Mutating a minibinder against a bacterial ferredoxin-type protein

How does a small protein grip a surface that mixes oily side chains, charges of both signs and exposed backbone? Covering a nonpolar group is usually favorable, but a polar group taken out of water needs a new partner. That is the problem posed by our target, a bacterial 2Fe-2S ferredoxin-type domain-containing protein.

The target sequence is: MVLEEKEDIFRIVVQPYTASFDCGPNETLLQGSRRCGLTLFNNCQQGECGKCKVRIREGRVRLGSFMPSALSFEDLQADHTLACRSFPLSNLEIVAELTGWPEERHYSRPEENSSSNS

The starting minibinder, 87 residues long, is: GPSLEAAAYEMSPENMSPEERRVLADAARDAIANGEPAQPVDPEWSPLIAVAREVMREQGVDVDSVSDGQAMIAIMNVVQFRRAKRQ

Co-folded model of the target and the binder:
């Protein structure tokens, strides 16, 4: 930890929103976005549905397991990856959708208290 | 499809740089070390995975311990490496 001069945190810029969040090298882009309150669009979170597909404009990621139906070889050649299965290796600039980004919601937010009192 | 054929050609030993071969092997080792789950892959991937396994073996990877899914992950990491170098 202390020996890594990069602070173990990368900055992820999300276009077109001109928003950013911090993401460590040992968490997925989806996890980092959630922790910072800027949740990337997702569904299954297991690399199976493809809903978390983003395009990398700059930087590198390490890609974990995924289903080919969720991320095709053509997608990869066009610099796409899955935010739920990608770990940053550098600062990134990505093109992506945000769940519940501030003014217009195209999808319902998950209820925060769905796990509480009912 | 044509994308997988082109990728198989570019993964052959004569078309991979020593650095790319090392990236492939490291990605395979990382997939194993990180416990990436084995998953079945579409048979269409078999020729590309076979070529990748040849490179992995050359680089000292125990290819019998690498699942097809893990090999696919390693291949995808090489593709991303190549594209990042174009930045």

Each effect rests on a model's assessment of a predicted interface, so structures and outcomes are computed, not measured. Every round mutates the best design so far, the template, and is compared with it.

We begin with E36→A, in a binder loop, and the variant is predicted to bind worse. A carboxylate is gone, but neither design can be placed reliably on the target, so no contact explains the result.

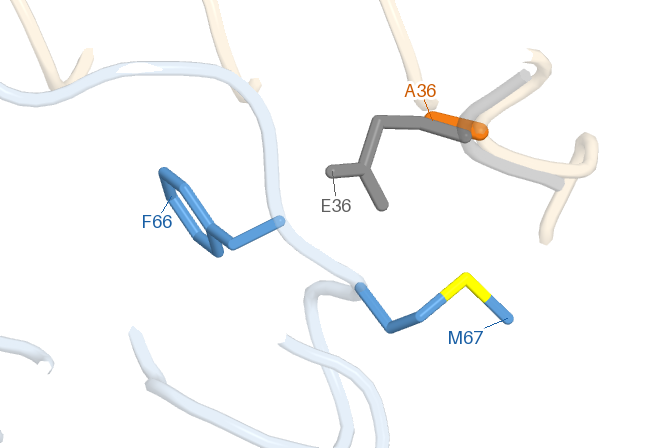
E36→A near target F66 and M67, with the old binder overlaid on the new pose, the old side chain gray, the new one orange and target residues blue. Here and below, any dashes link polar atoms that lie close in one sampled model; a bond that most other predictions lack is treated as absent in the text.

Round two tries I73→F + F81→V in the binder's fourth helix, and the predicted effect is negative. One position gains an aromatic ring and the other loses one. The pose remains uncertain, and we cannot separate their effects.

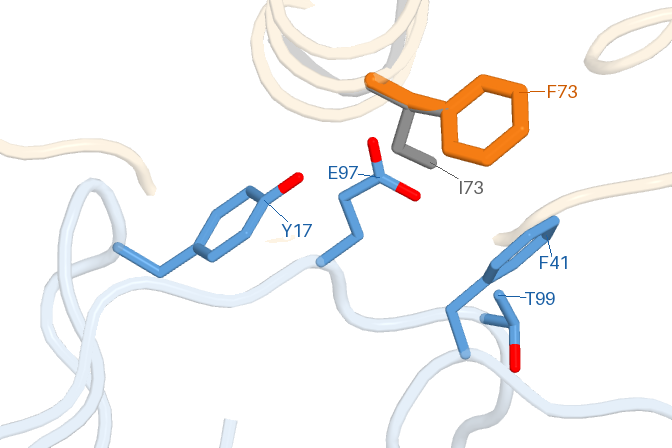
I73→F with target Y17, F41, E97 and T99, the old binder overlaid on the new pose.

I73→Y, on its own, is expected to reduce affinity. Perhaps this position prefers a compact aliphatic side chain to a ring, though we have no dependable structure to support that.

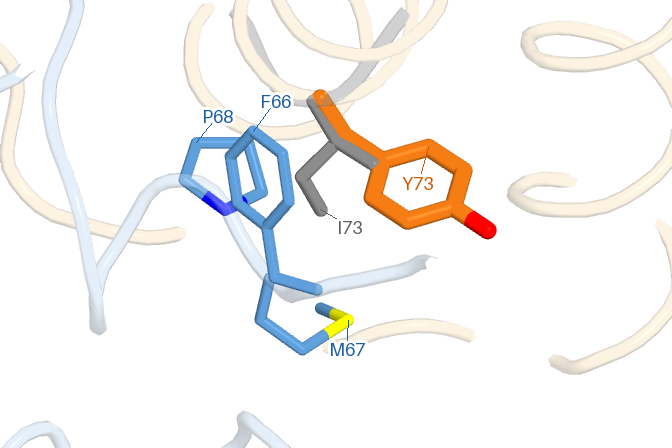
I73→Y with target F66, M67 and P68, the old binder superimposed on the new pose.

Two residues along, I75→Y is predicted to diminish binding. Tyrosine adds bulk and a hydroxyl, but with the docking unresolved, the cause is unknown.

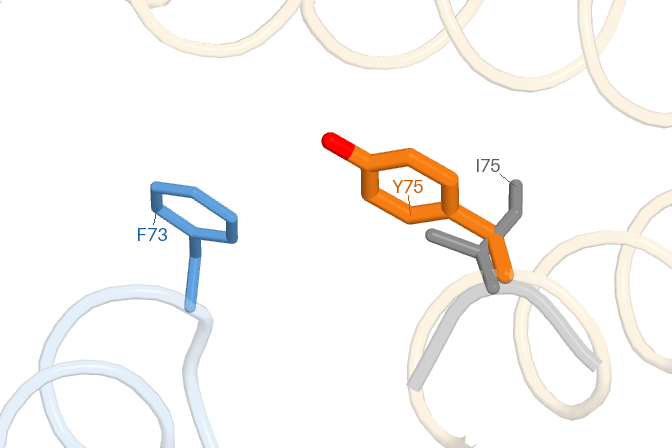
I75→Y beside target F73.

Round five pairs L4→V + M72→F, in the first and fourth helices, and is predicted to bind worse. One side chain shortens and the other stiffens, again without a trustworthy pose. The starting design remains the template.

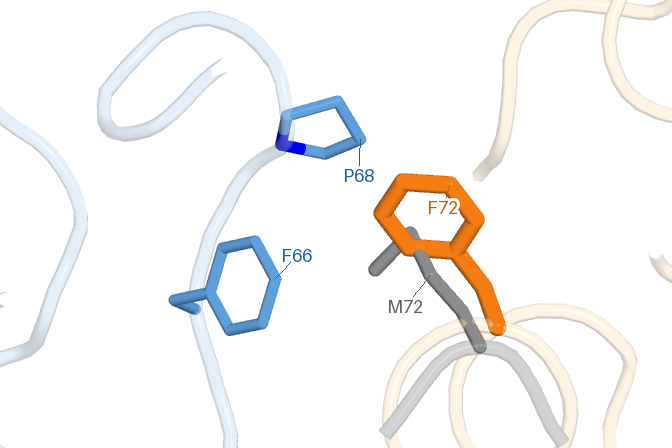
M72→F beside target F66 and P68.

Next is M76→A, in the fourth helix, which is predicted to boost binding greatly. Where the methionine design has no settled placement, binder A76 now nestles against target F66 and L76. A likely reading is that methionine is too long for this spot, while a methyl group lets the helix lie close to the nonpolar surface. This variant becomes the template.

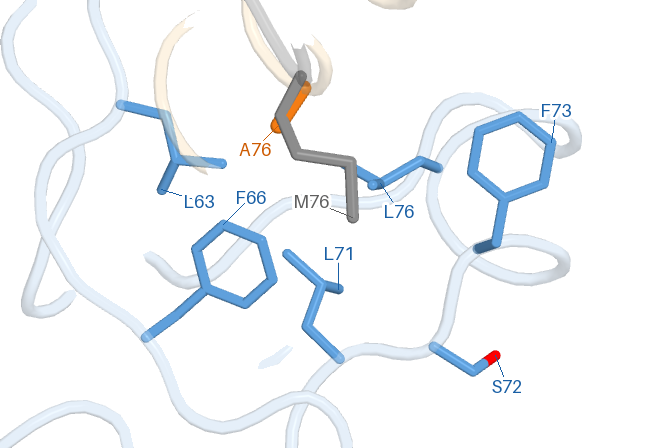
M76→A among target L63, F66, L71, S72, F73 and L76.

Further along that helix, R83→L is expected to enhance affinity. The arginine forms a salt bridge with target D79. Leucine gives that up, but still touches D79 and also meets target Q77. Exposed salt bridges often earn little, because both charges are comfortable in water, so packing may be worth more here. We carry L83 forward.

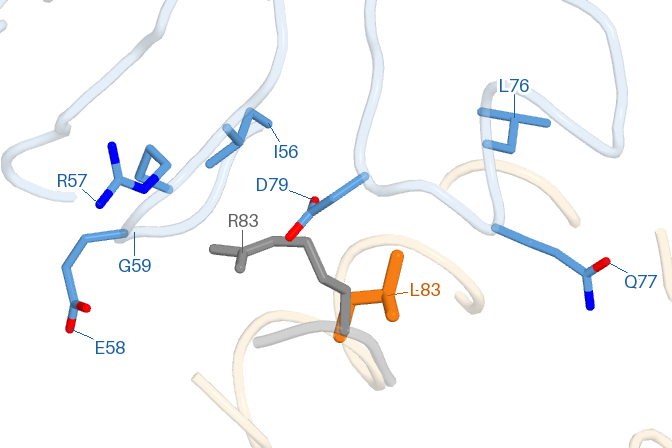
R83→L with target I56, R57, E58, G59, L76, Q77 and D79.

In round eight, Q80→D has a negative predicted effect. Glutamine, on the same helical face, rests against target I56 and V61. Aspartate instead makes a salt bridge to target R60 and a hydrogen bond to the backbone of V61, but sits near the like charge of target D79. Repulsion and lost packing may outweigh the new bonds. Binder P2 also leaves target Q77.

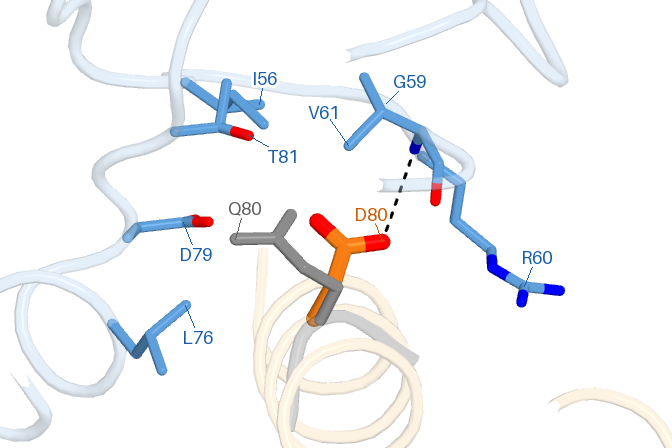
Q80→D with target I56, G59, R60, V61, L76, D79 and T81.

At the start of the first helix, P2→Y is predicted to diminish binding. Proline leans on target Q77, whereas tyrosine finds no lasting partner, so the larger side chain seems to offer nothing in return.

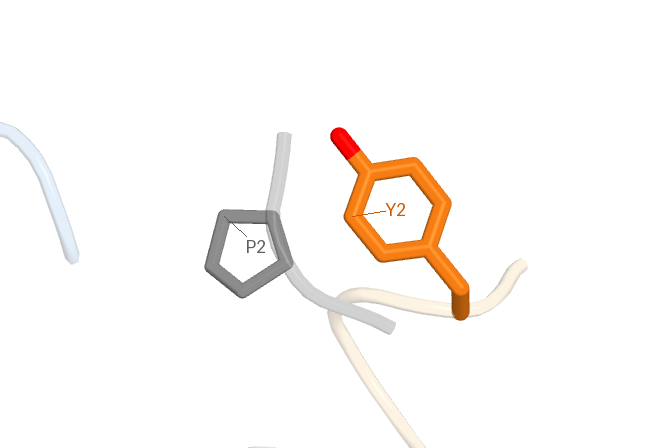
P2→Y, the old binder overlaid on the new pose, with no target residue near enough to draw.

Back in the fourth helix, F81→Y leaves predicted binding essentially unchanged. Either ring lies against target R60, which suggests the hydroxyl adds little. Binder P2 loses target Q77 here without evident cost, so that contact may be minor. The template keeps F81.

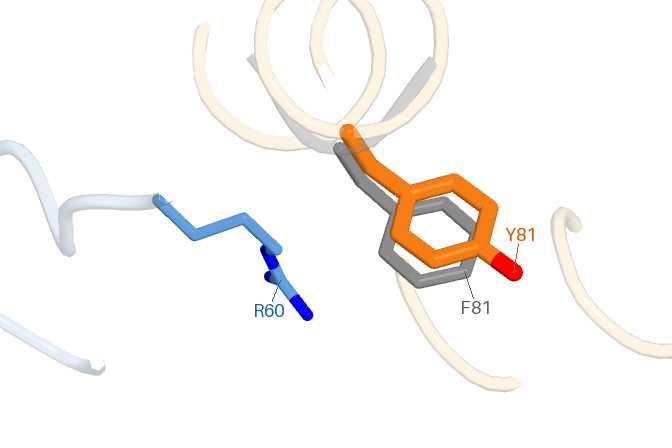
F81→Y beside target R60.

Round eleven, L83→K, is expected to reduce affinity. Lysine keeps leucine's contacts with target Q77 and D79 and adds a hydrogen bond to the Q77 backbone, while binder Q80 shifts from target V61 to L76 and T81. The contacts alone do not explain the loss. Since arginine and lysine both trail leucine, partly burying a charge here may cost more than it repays.

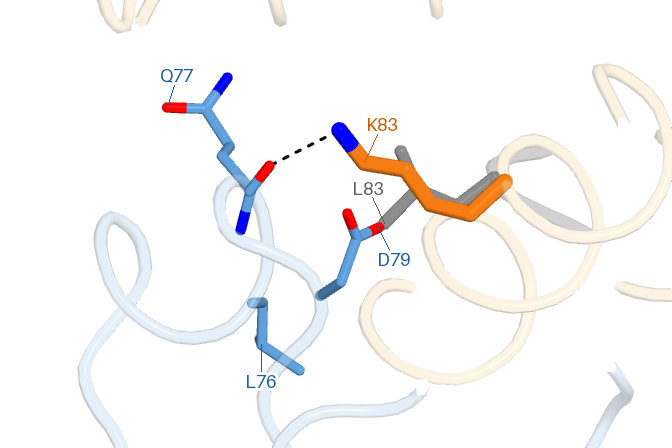
L83→K with target L76, Q77 and D79.

Next door, A84→V is predicted to bind far worse. Both side chains touch target R60, and binder Q80 again trades target V61 for L76 and T81. Valine is bulkier and, being branched near the backbone, less suited to a helix, so it may disturb how this helix sits.

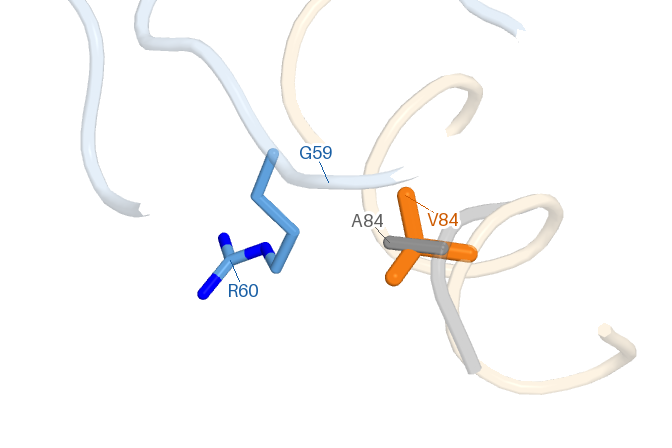
A84→V beside target G59 and R60.

For N77→Y, in the middle of the fourth helix, the predicted effect is strongly negative. Asparagine fits against target L63 and hydrogen-bonds to its backbone, while tyrosine only grazes target V61, R62 and L89. Binder P2, Q80 and F81 also lose their respective contacts with target Q77, V61 and R60. The ring probably both removes a polar anchor and pushes its neighbors away.

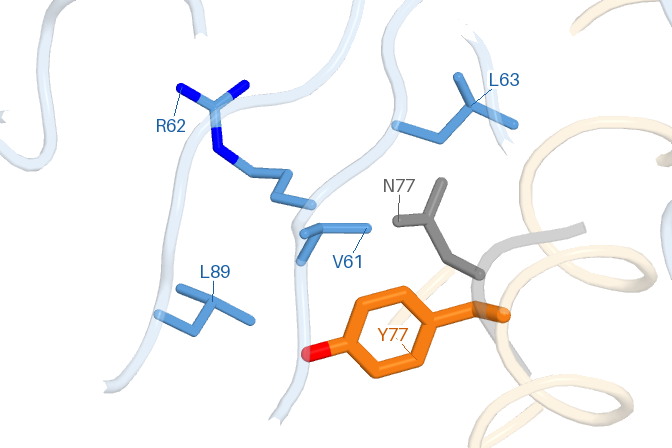
N77→Y with target V61, R62, L63 and L89.

Round fourteen returns to the loop with E36→Q, which is predicted to diminish binding. In this template, glutamate touches target G64, hydrogen-bonds to the backbone and side chain of target S65, and forms a salt bridge with target R85. Glutamine merely rests on S65, and binder P37 loses its own contact with that serine. Because the two side chains are similar in size, the charge is probably what matters.

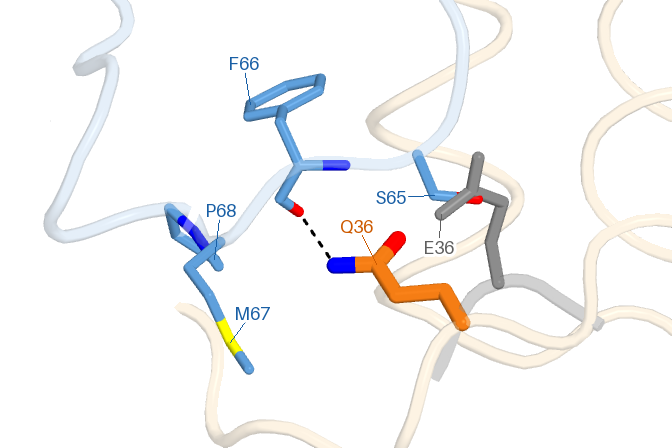
E36→Q with target S65, F66, M67 and P68, the old binder superimposed on the new pose.

In the same loop, P37→G + D42→P is expected to enhance affinity. At position 37, proline's packing against target S65 gives way to a backbone hydrogen bond with it. At position 42, an aspartate with no stable partner becomes a proline lying against target P68. Binder E36 gains a salt bridge to target R62 while losing its hydrogen bonds to S65, and binder P2 leaves target Q77. Glycine may free the loop at one point while proline steadies it at another, but neither can be credited alone. Both enter the template.

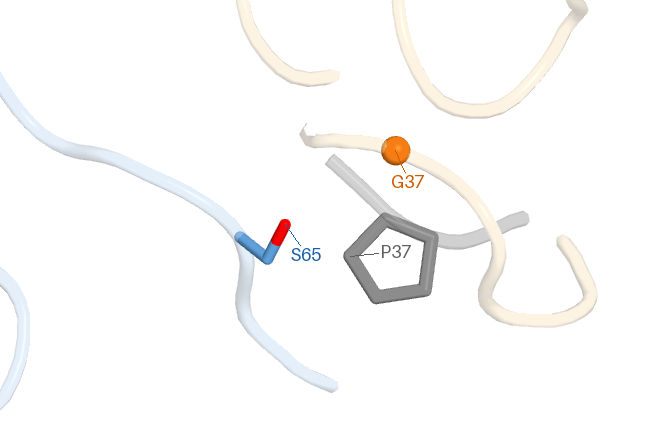
P37→G beside target S65.

With F81→Q, the design is predicted to bind worse. Phenylalanine covers target R60, whereas glutamine only brushes target R60, V61 and L89. Binder Q87 loses contact with target E58 and G59, although binder Q80 gains a hydrogen bond to the backbone of target H80. Given that tyrosine is tolerated, a flat ring against the arginine appears to be the useful feature.

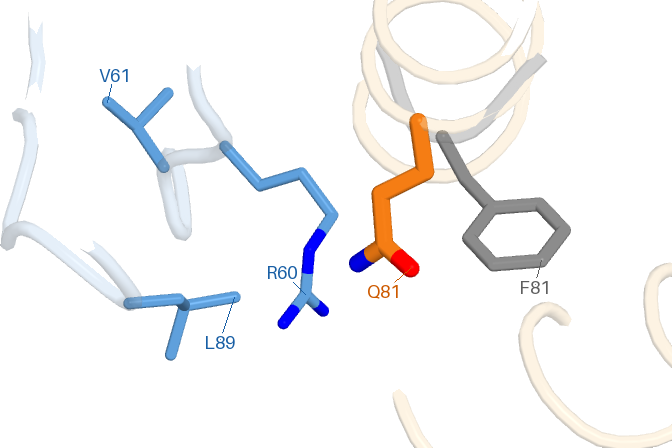
F81→Q with target R60, V61 and L89.

Round seventeen, E36→R + A84→E, is expected to reduce affinity sharply. Position 36 loses its salt bridge to target R62 and hardly reaches S65, while E84 presses on target R60, which alanine only skims in this template. Binder G37 and Q39 lose contacts with target S65 and M67, though binder A38 gains target F66. Charge reversal near target arginines and crowding at position 84 are both plausible causes, and this pair cannot distinguish them.

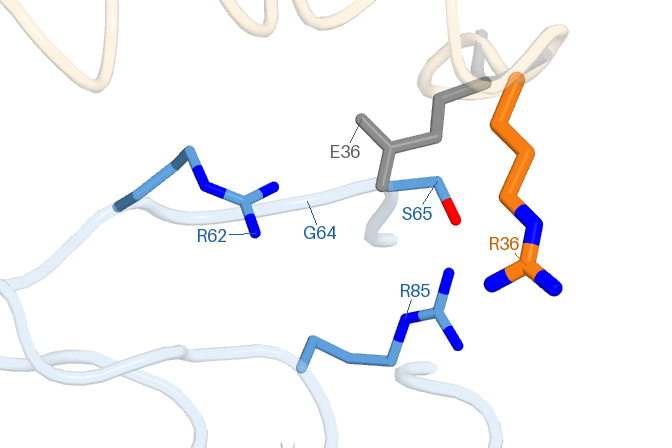
E36→R with target R62, G64, S65 and R85.

Q80→W has a large negative predicted effect. Glutamine now makes only glancing contact with target I56 and V61, while tryptophan lies against both, plus target D79, H80 and T81. The added contacts do not explain the drop, but the bulky ring may cover polar groups without satisfying them, or prop the helix away.

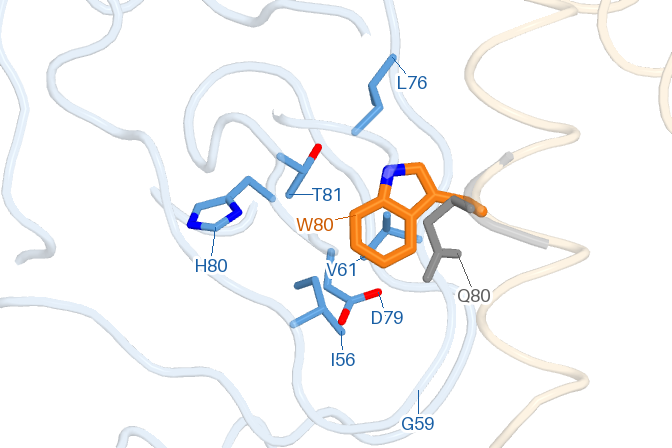
Q80→W among target I56, G59, V61, L76, D79, H80 and T81.

The best design overall is therefore that of round fifteen, carrying P37→G + D42→P + M76→A + R83→L. It is predicted to bind far better than the start, and its interface is modelled with confidence.

Its sequence is: GPSLEAAAYEMSPENMSPEERRVLADAARDAIANGEGAQPVPPEWSPLIAVAREVMREQGVDVDSVSDGQAMIAIANVVQFRLAKRQ

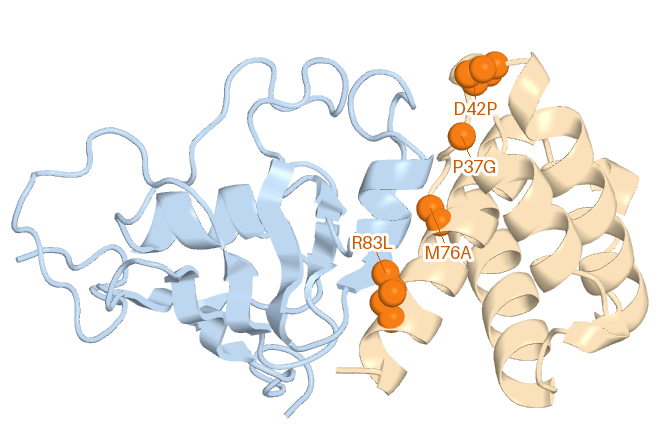
The whole final complex, with the target pale blue, the binder pale orange and side chains that differ from the start as orange spheres.

So what does this target want? The predictions favor a closely seated fourth helix, with a small alanine at binder position 76 against target F66 and L76, and an asparagine at 77 bonding to the backbone of target L63. Along that helix they prefer a neutral, moderately sized glutamine at 80, an aromatic ring at 81 against target R60, leucine at 83 and alanine at 84.

In the binder's loop, they favor a negative charge at 36 near the target's arginines, with G37 and P42 as a pair. Binder L4, A7, W45, L48 and V79 surround target F73, while binder M72 and I73 cover the target loop from G64 to P68, though most of these positions are not tested individually. The predictions argue against extra bulk at binder positions 76, 77, 80 and 84, an acid at 80, a positive charge at 83, and losing either the ring at 81 or the carboxylate at 36.